The target is the VPS37 C-terminal domain-containing protein from the ragweed *Ambrosia artemisiifolia*, possibly a single domain of it, with the sequence MIIRTSELASAQEKLNDLTKQKAEILKSYSPGSLLHKLQESMDKTDEESETLHQQLLDKEIDLATFVQRYKKLRVVYHKRALTHLAAKTSVVG
The binder is a nanobody, numbered like the target sequentially along the chain shown, and its starting sequence is QVQLVESGGGLVQAGGSLRLSCAASGSISDYFITGWYRQAPGKQRELVAAIFDHGLTAYADSVKGRFTLSRDNAKNTVYLQMNSLKPEDTAVYYCNVEDEGDYWGQGTQVTVSS

Predicted complex (target, then binder):
Amino acid sequence: MIIRTSELASAQEKLNDLTKQKAEILKSYSPGSLLHKLQESMDKTDEESETLHQQLLDKEIDLATFVQRYKKLRVVYHKRALTHLAAKTSVVG
Amino acid sequence: QVQLVESGGGLVQAGGSLRLSCAASGSISDYFITGWYRQAPGKQRELVAAIFDHGLTAYADSVKGRFTLSRDNAKNTVYLQMNSLKPEDTAVYYCNVEDEGDYWGQGTQVTVSS
């Protein structure tokens, strides 16, 4: 069985392309990238918490609504903070 | 699973004080969030006060300046100091804890006589 030189070159080029695509995907899921995404999510949740608190102060929402929504945001924040801490300690190795 | 033990209710004269406790046990985080609610006979349960993970407190207008929340993380306990009590504060007081689930105590009766 003989593989022609042009077919081998084409297969090598496709392998190189797939390898680059794999590396880019793995980079987006790297520990450092995931840690950054977790931090961004925590920051967004803090911003939503502050916005909700300002709405209470401006009397745009009542106390019961504020407490119900705000506590859910704080639970989410802490779940992500624990995950962030666990991921951070995992990359120190 | 979180279990809540409320205590500190009772009968008190108007102008008096009571201190309610809500002790949480079981699998609870250091960041648990506590609310106090009350329900008078024939009325809907209403939020009285809440304390959040980072120490922010919020109070119903009817109790501001008279009620104070505090937290003892070493004991996983939240306290509601109730001063200058009025007959309209008479109710069953419930603590609520949010920590990966929504948990409620059985309630403690507060009765304020005139």
């Amino acid at each position: 069985m003989i593989i022609r030189t042009s077919e081998l070159a084409s297969a090598q080029e496709k392998l190189n392309d797939l390898t680059k695509q794999k590396a880019e995907i793995l980079k987006s899921y790297s520990p450092g990238s995931l840690l950054h995404k977790l931090q961004e999510s925590m920051d967004k949740t803090d911003e939503e918490s502050e916005t909700l608190h300002q709405q209470l102060l401006d009397k745009e929402i009542d106390l019961a609504t504020f407490v119900q929504r705000y506590k859910k945001l704080r639970v989410v924040y802490h779940k992500r903070a624990l995950t962030h801490l666990a991921a951070k300690t995992s990359v120190v190795g | 699973q979180v279990q809540l033990v409320e205590s500190g209710g009772g009968l008190v004269q108007a102008g008096g004080s009571l201190r309610l406790s809500c002790a949480a046990s079981g699998s609870i985080s250091d960041y648990f969030i506590t609310g106090w609610y009350r329900q008078a006979p024939g009325k809907q349960r209403e939020l009285v006060a809440a304390i959040f993970d980072h120490g922010l407190t919020a109070y119903a207008d009817s109790v501001k300046g008279r009620f104070t929340l505090s937290r003892d993380n070493a004991k996983n306990t939240v306290y509601l100091q109730m001063n200058s009590l009025k007959p309209e504060d008479t109710a069953v007081y419930y603590c609520n804890v949010e920590d990966e689930g929504d948990y409620w105590g059985q309630g403690t009766q507060v009765t304020v006589s005139s």
Every structure and every binding outcome described here is a computed prediction, not a laboratory measurement.

The first candidate carries four substitutions. Phe32→Trp lies in CDR1, where the phenylalanine has no steady contact with the target. Phe52→Leu and Ala58→Leu lie in CDR2: Phe52 packs against the target's Phe66, Val67, Tyr70 and Lys71, while Ala58 only grazes Leu63 and Phe66. Glu98→Asn, in CDR3, replaces a residue that packs on Lys71 and Val75 and forms a salt bridge with Lys71. Together the four are predicted to be stabilizing for binding, and all are carried into the working design. Leu58 now packs fully on Leu63 and Phe66, probably because its larger nonpolar side chain covers more of that greasy surface. Leu52 keeps Phe66 and Tyr70, Asn98 keeps its packing on Lys71 but loses the salt bridge, and Trp32 still makes no steady contact. The gain belongs to the set, since no single substitution is isolated.

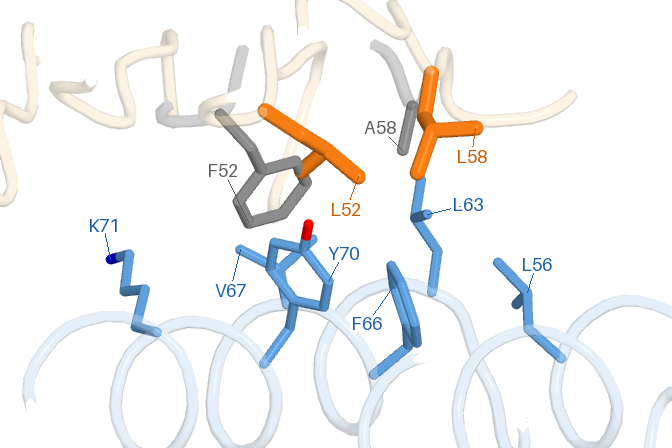
Phe52→Leu and Ala58→Leu, with the old side chains in gray, the new ones in orange and the target's residues, among them Leu63, Phe66 and Tyr70, in blue. Dashes in these pictures mark polar contacts in a single prediction; the text counts only contacts that most of the models share.

The next candidate pairs His54→Asn in CDR2 with Glu100→Tyr in CDR3. In the working design His54 brushes the target's Tyr70, and Glu100 makes only slight contact with Val75. The sequence containing both substitutions is predicted to bind the target more tightly, and it becomes the working design. Asn54 touches Tyr70 as lightly as the histidine did, whereas Tyr100 packs on His78 and Lys79. A plausible reason is that the broad aromatic ring offers more packing surface than the glutamate, although the two changes are not tested apart.

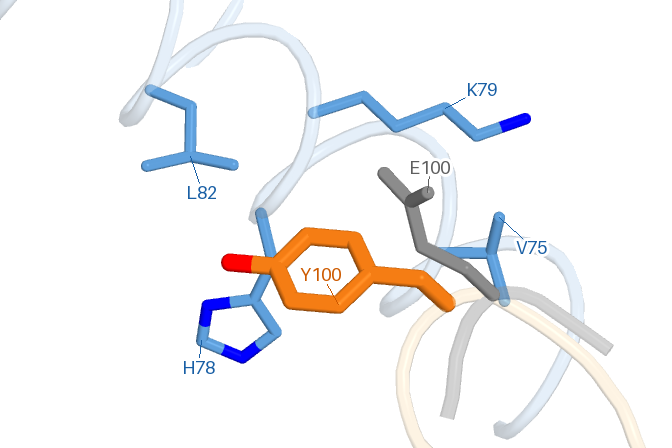
Glu100→Tyr beside the target's Val75, His78, Lys79 and Leu82.

Tyr31→Phe in CDR1 and Leu58→Tyr in CDR2 come together in the following candidate. Tyr31 packs on the target's His78, and Leu58 on Leu63 and Phe66. Checked in silico, the pair looks like a severe downgrade, and the working design stands. The modelled pose shifts: Phe31 loses steady contact, Tyr58 packs on Leu56 and Leu57 instead, and Ile33 and Leu47 give up part of their packing, while Trp32 gains Lys71, Arg74 and Val75. The bulkier, more polar tyrosine may suit the nonpolar patch less well than leucine, but the loss cannot be assigned to either substitution alone.

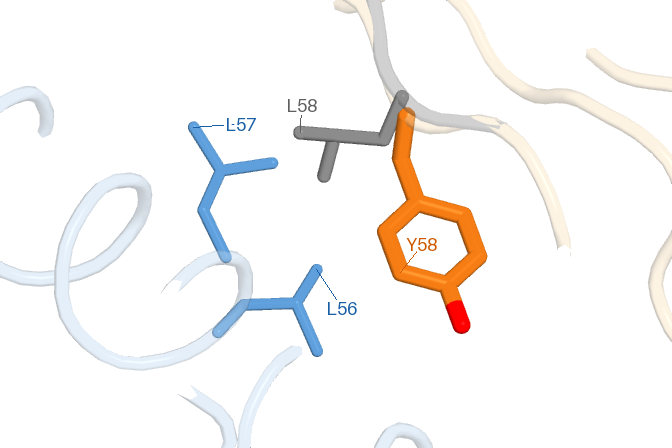
Leu58→Tyr near the target's Leu56 and Leu57, with the old binder laid onto the new pose.

Another candidate repeats Tyr31→Phe and adds Asp53→Thr and Leu56→Asn in CDR2 and Asn96→Ser in CDR3. Tyr31 packs on the target's His78. Asp53 is heavily engaged, with hydrogen bonds to Tyr70 and His78, packing on Tyr70 and Arg74, and a salt bridge with Arg74. Leu56 grazes His53, and Asn96 hydrogen-bonds to Lys71. Next to the working design, this variant is expected to bind far worse, so nothing is kept. The model does not settle on a reliable pose, leaving no new contacts to read. Threonine has no charge with which to pair with Arg74, which may contribute, but four simultaneous changes hide the cause.

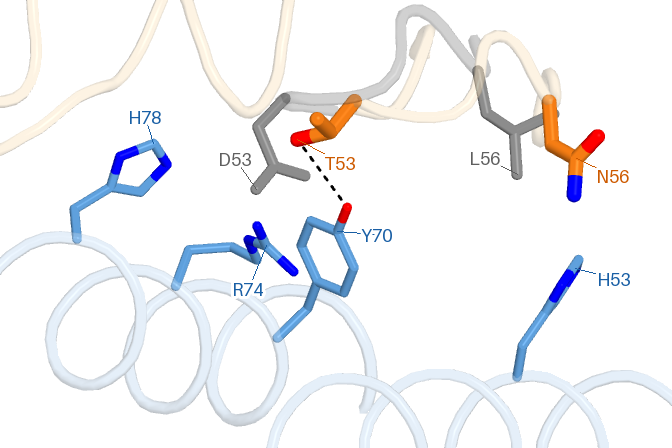
Asp53→Thr and Leu56→Asn, with the target's His53, Tyr70, Arg74 and His78.

Two acidic positions change next: Asp30→Ser in CDR1, where the aspartate makes no steady contact, and Asp102→Glu in CDR3, where it forms a salt bridge with the target's Lys71. The predicted effect is neutral for binding, and the working design is retained. Glu102 only skims Lys71. Elsewhere Trp32 gains packing on Arg74 and Val75 and a hydrogen bond to His78, while Tyr31, Ile33 and Asp53 each lose some packing. These gains and losses may roughly cancel.

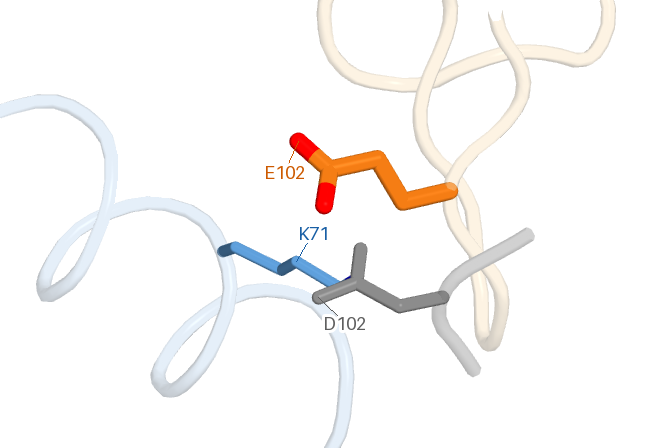
Asp102→Glu beside the target's Lys71.

Leu58→Tyr returns in the next candidate, now with its CDR2 neighbor Tyr59→Val. Leu58 packs on the target's Leu63 and Phe66; Tyr59 barely reaches Leu63. The sequence containing these substitutions is predicted to bind much more loosely, and it is set aside. Tyr58 gains a hydrogen bond to His53 and packs on Leu56 and Leu63, but no longer on Phe66. Val59 contacts Leu63 as faintly as before. The new polar contact apparently does not make up for the lost nonpolar packing, though Tyr59→Val may also play a part.

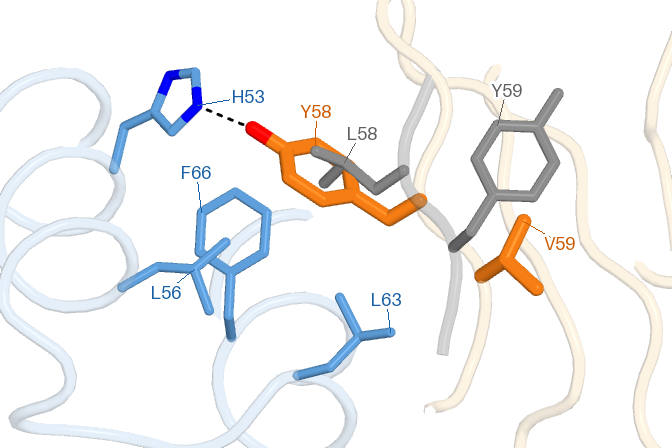
Leu58→Tyr and Tyr59→Val around the target's His53, Leu56, Leu63 and Phe66.

In a further candidate, Ile33→Val in CDR1 accompanies Asn98→Asp in CDR3. Ile33 packs on the target's Tyr70, Lys71 and Arg74, and Asn98 on Lys71. Checked in silico, the combination looks like a marked downgrade, leaving the working design unchanged. Val33 keeps Tyr70 and Lys71 but not Arg74. Asp98 adds a salt bridge with Lys71, and Trp32 gains contacts with Arg74, Val75 and His78, yet Tyr31 and Asp53 lose theirs with His78, and Asp53 its packing on Arg74. The extra charge pair evidently does not compensate in the model, and the contacts do not fully explain so large a loss.

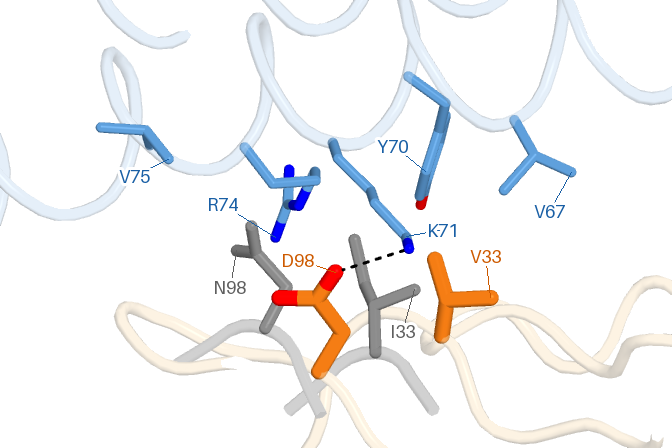
Ile33→Val and Asn98→Asp, with the target's Val67, Tyr70, Lys71, Arg74 and Val75.

The same two substitutions reappear alongside Leu56→Arg and Leu58→Asn, both in CDR2. Ile33 and Asn98 have the contacts just described; Leu56 grazes the target's His53, and Leu58 packs on Leu63 and Phe66. Next to the working design, this variant is predicted to bind worse, and it is not adopted. Arg56 forms a salt bridge with Glu50 and both hydrogen-bonds to and packs on His53. Asn58 hydrogen-bonds to His53 and packs on Leu56, but leaves Leu63 and Phe66. A small polar side chain is a likely poor match for that nonpolar pair, which may offset what Arg56 adds.

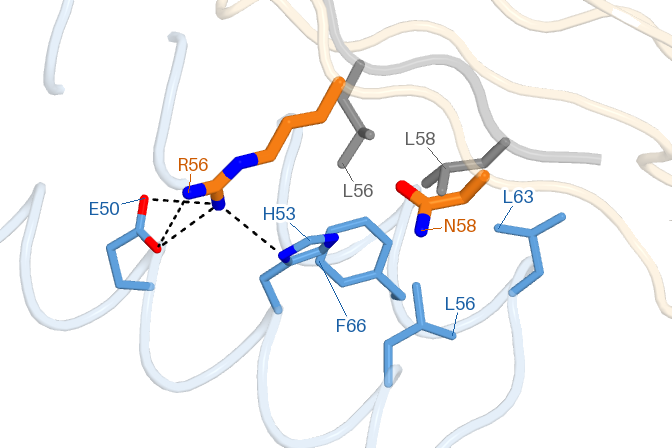
Leu56→Arg and Leu58→Asn, with the target's Glu50, His53, Leu56, Leu63 and Phe66.

Ile33→Tyr, Leu52→Tyr, Tyr59→Arg and Asn96→Asp make up the next candidate. Ile33 packs on the target's Tyr70, Lys71 and Arg74, and Leu52 on Phe66 and Tyr70; Tyr59 barely meets Leu63, and Asn96 hydrogen-bonds to Lys71. The set is predicted to be strongly destabilizing for binding, and the working design stays. No dependable placement emerges, so the fate of each contact is unknown. Two large tyrosines in place of compact aliphatic residues may crowd the interface, but this remains a guess.

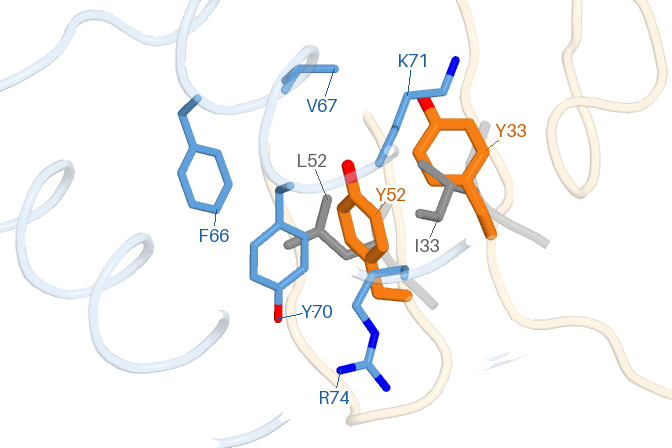
Ile33→Tyr and Leu52→Tyr, with the target's Phe66, Val67, Tyr70, Lys71 and Arg74.

Next come Ile33→Val, Leu56→Arg, Tyr100→Trp and Gly101→Asn. Ile33 packs on the target's Tyr70, Lys71 and Arg74, Leu56 grazes His53, Tyr100 packs on His78 and Lys79, and Gly101 lightly touches Val75. The sequence containing all four is predicted to bind the target more tightly, and all four enter the working design. Trp100 keeps His78 and Lys79 and adds Val75 and Leu82, while Arg56 again pairs with Glu50 and engages His53. Val33 retains Tyr70 and Lys71, and Asn101 has no steady contact. Trp32 now packs on Arg74 and Val75 and hydrogen-bonds to His78, as Tyr31 and Asp53 lose some packing. The wider aromatic surface at 100 and the new charge pair at 56 are the likeliest contributors, though neither is isolated.

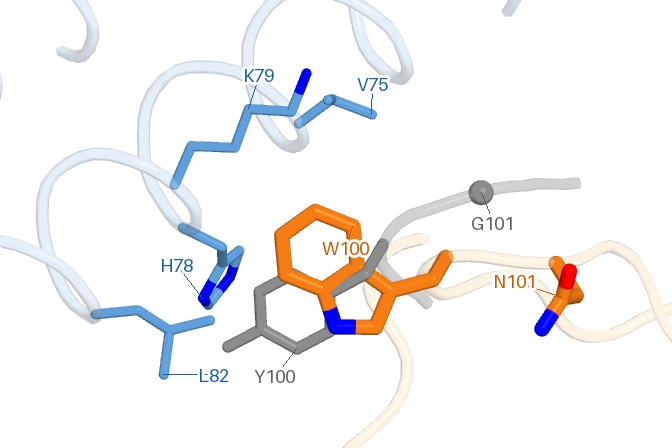
Tyr100→Trp and Gly101→Asn near the target's Val75, His78, Lys79 and Leu82.

On this updated background, a candidate combines Leu52→Pro and Leu58→Arg in CDR2 with Asn98→Arg and Asp102→Ser in CDR3. Leu52 packs on the target's Phe66 and Tyr70, Leu58 on Leu56, Leu63 and Phe66, and Asn98 on Lys71, with which Asp102 forms a salt bridge. Checked in silico, the combination looks like a drastic downgrade, and none of it is kept. The modelled complex is too uncertain for contacts to be read. Placing Arg98 near a lysine while removing the acidic Asp102 probably creates charge repulsion, one candidate cause among several.

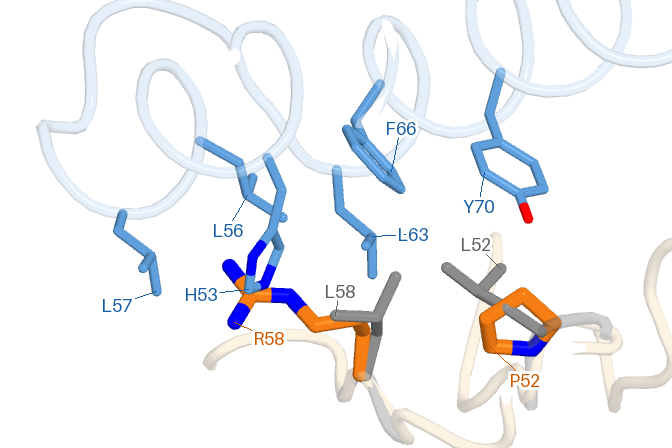
Leu52→Pro and Leu58→Arg, the variant laid onto the earlier design's pose, with target residues including Leu56, Leu63, Phe66 and Tyr70.

Four neighboring changes in CDR2 follow: Leu52→Ile, Asp53→Asn, Leu58→Phe and Tyr59→Lys. Leu52 packs on the target's Phe66 and Tyr70; Asp53 hydrogen-bonds to Tyr70 and forms a salt bridge with Arg74; Leu58 packs on Leu56, Leu63 and Phe66; Tyr59 grazes Leu63. Next to the working design, the variant is predicted to bind far worse, so it is dropped. Phe58 keeps all its partners and adds His53, and Lys59 changes little. Ile52, however, loses Phe66, and Asn53 keeps its hydrogen bond but not the salt bridge. Losing the charge pair with Arg74 is a reasonable suspect, though not a proven one.

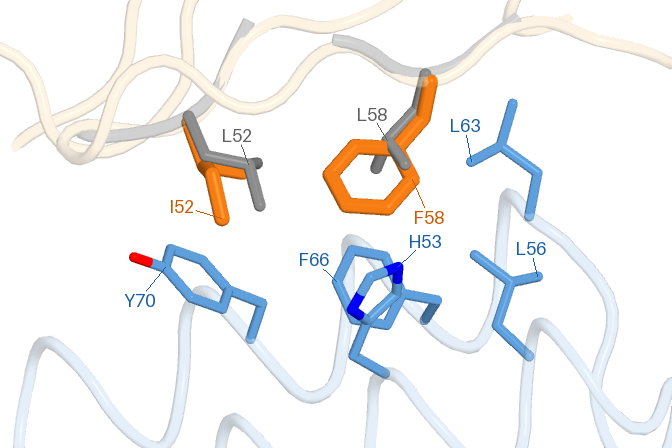
Leu52→Ile and Leu58→Phe, with the target's His53, Leu56, Leu63, Phe66 and Tyr70.

Asp53→Asn also appears in the next candidate, with Leu52→Thr, Asn98→Tyr and Trp100→Leu. Leu52 and Asp53 hold the contacts just given, Asn98 packs on the target's Lys71, and Trp100 covers Val75, His78, Lys79 and Leu82. The combined effect is predicted to be heavily destabilizing for binding, and the working design persists. Leu100 reaches only Val75, Thr52 only Tyr70, and Asn53 again lacks the salt bridge; Tyr98 still packs on Lys71. Trp32 also loses its hydrogen bond to His78, and Val33 its packing on Lys71. Leucine's smaller surface probably explains the thinner contact at 100, but the overall loss is shared among the changes.

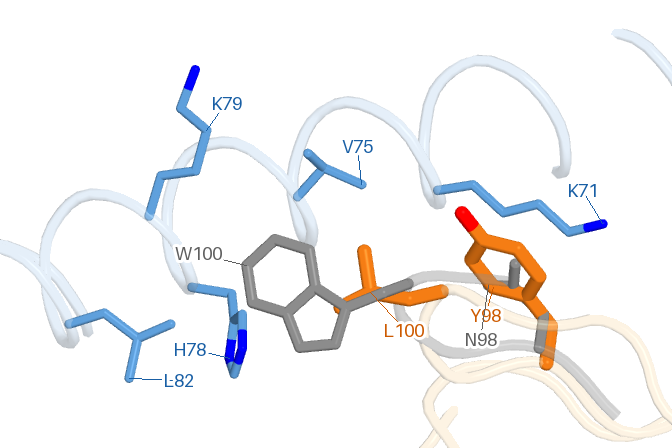
Asn98→Tyr and Trp100→Leu, with the target's Lys71, Val75, His78, Lys79 and Leu82.

Another candidate brings Leu52→Phe, Asp53→Phe and Asn54→Gln in CDR2 together with Asn96→Leu in CDR3. Leu52 packs on the target's Phe66 and Tyr70, and Asp53 binds Tyr70 and Arg74 as before. Asn54 lightly touches Glu50 and Tyr70, and Asn96 brushes Lys71. The sequence containing these substitutions is predicted to bind much more loosely, and it is not carried forward. Its placement on the target is unresolved, so the new contacts stay unknown. Phenylalanine at 53 cannot form a salt bridge with Arg74, a likely handicap within this set.

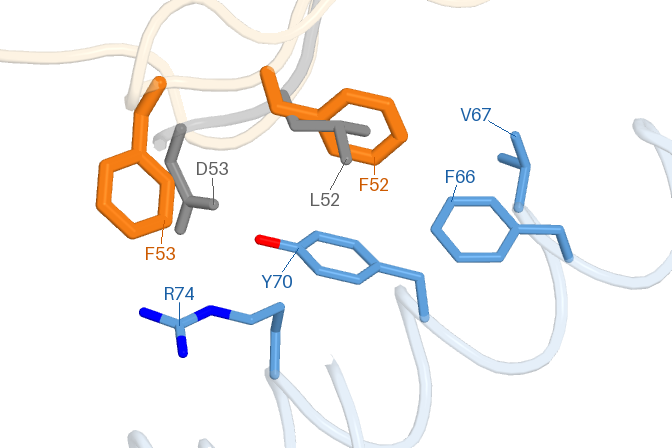
Leu52→Phe and Asp53→Phe, the variant laid onto the earlier design's pose, with the target's Phe66, Val67, Tyr70 and Arg74.

Trp32→His in CDR1 is then paired with Tyr59→Asp in CDR2. Trp32 packs on the target's Arg74, Val75 and His78 and hydrogen-bonds to His78, while Tyr59 only grazes Leu63. Checked in silico, the pair looks like a downgrade, and the working design remains. His32 makes no steady contact, and Asp59 touches Leu63 as slightly as before. Tyr31 regains His78 and Asp53 packs on Tyr70 and Arg74, yet this does not restore the predicted binding. The smaller ring at 32 probably gives up useful aromatic surface.

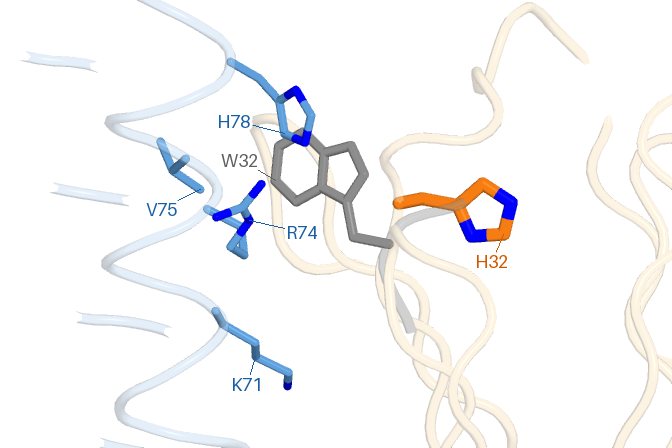
Trp32→His, with the target's Lys71, Arg74, Val75 and His78.

The next candidate joins Asp30→Ser and Trp32→Phe in CDR1 to Asn98→Asp and Asp102→Glu in CDR3. Asp30 has no steady contact, Trp32 has the contacts just listed, Asn98 packs on the target's Lys71, and Asp102 forms a salt bridge with it. Next to the working design, this variant is predicted to bind worse, and it is not adopted. Phe32 still packs on Arg74, Val75 and His78 but loses the hydrogen bond, which its side chain cannot form. Asp98 gains a salt bridge with Lys71, Glu102 keeps one, and Val33 and Asp53 add packing. The lost hydrogen bond may matter, but the contacts otherwise give little reason for the decline.

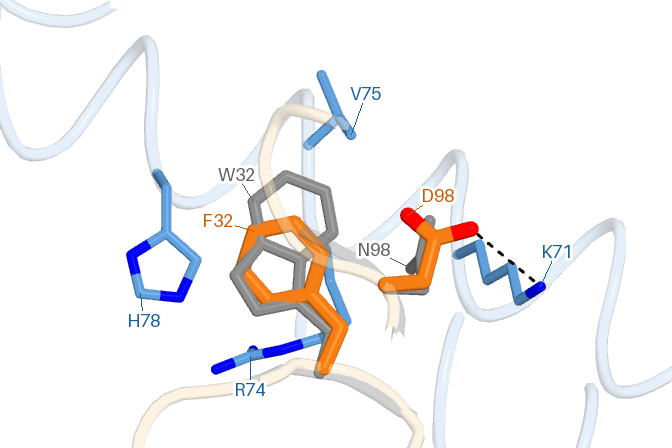
Trp32→Phe and Asn98→Asp, the old binder laid onto the new pose, with the target's Lys71, Arg74, Val75 and His78.

The best design overall is therefore the one that gained Val33, Arg56, Trp100 and Asn101 on top of the earlier Trp32, Leu52, Asn54, Leu58 and Asn98. It is predicted to bind far more tightly than the starting nanobody, and its sequence is QVQLVESGGGLVQAGGSLRLSCAASGSISDYWVTGWYRQAPGKQRELVAAILDNGRTLYADSVKGRFTLSRDNAKNTVYLQMNSLKPEDTAVYYCNVNDWNDYWGQGTQVTVSS

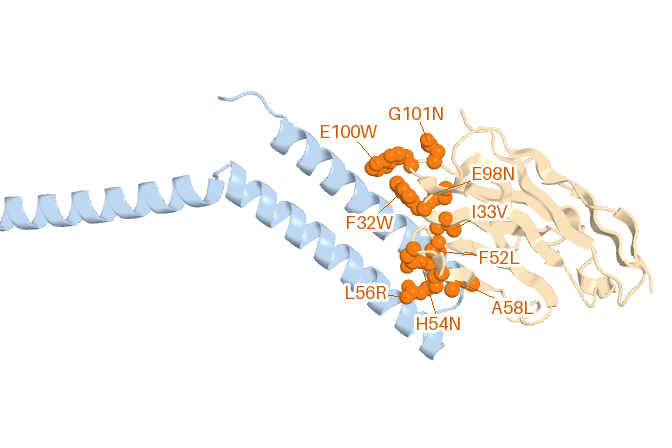
The whole final complex, with the target in pale blue, the binder in pale orange and the side chains that differ from the start as orange spheres.

What this target wants, as far as the predictions show, is a nonpolar center flanked by well-placed charges. They favor leucine at 52 and 58, against the target's Leu56, Leu63, Phe66 and Tyr70; every replacement tried at either position after leucine was in place, whether polar, charged, aromatic or, at 52, merely a different aliphatic, belongs to a weaker combination. At 100 they favor a large aromatic residue, with tryptophan covering Val75, His78, Lys79 and Leu82. Tryptophan also looks preferable at 32, where histidine and phenylalanine both occur in weaker sets.

Among the charged positions, aspartate at 53 is worth preserving for Arg74, since threonine, asparagine and phenylalanine all accompany large losses. Arginine at 56 can reach Glu50 and His53, but it appears in one weaker and one stronger combination, so its benefit is probable rather than settled. An acidic residue at 102 suits Lys71, and glutamate is tolerated in one pairing. At 98, asparagine is the safer choice: an added salt bridge from aspartate brings no predicted gain in the sets tried. Valine at 33 is compatible with the best design, though it also occurs in weaker ones. The predictions advise against polar or bulky intrusions into the leucine-lined center, loss of the charge at 53, and a small side chain at 100. Because nearly every change was tested in company, these are preferences to test singly, not rules.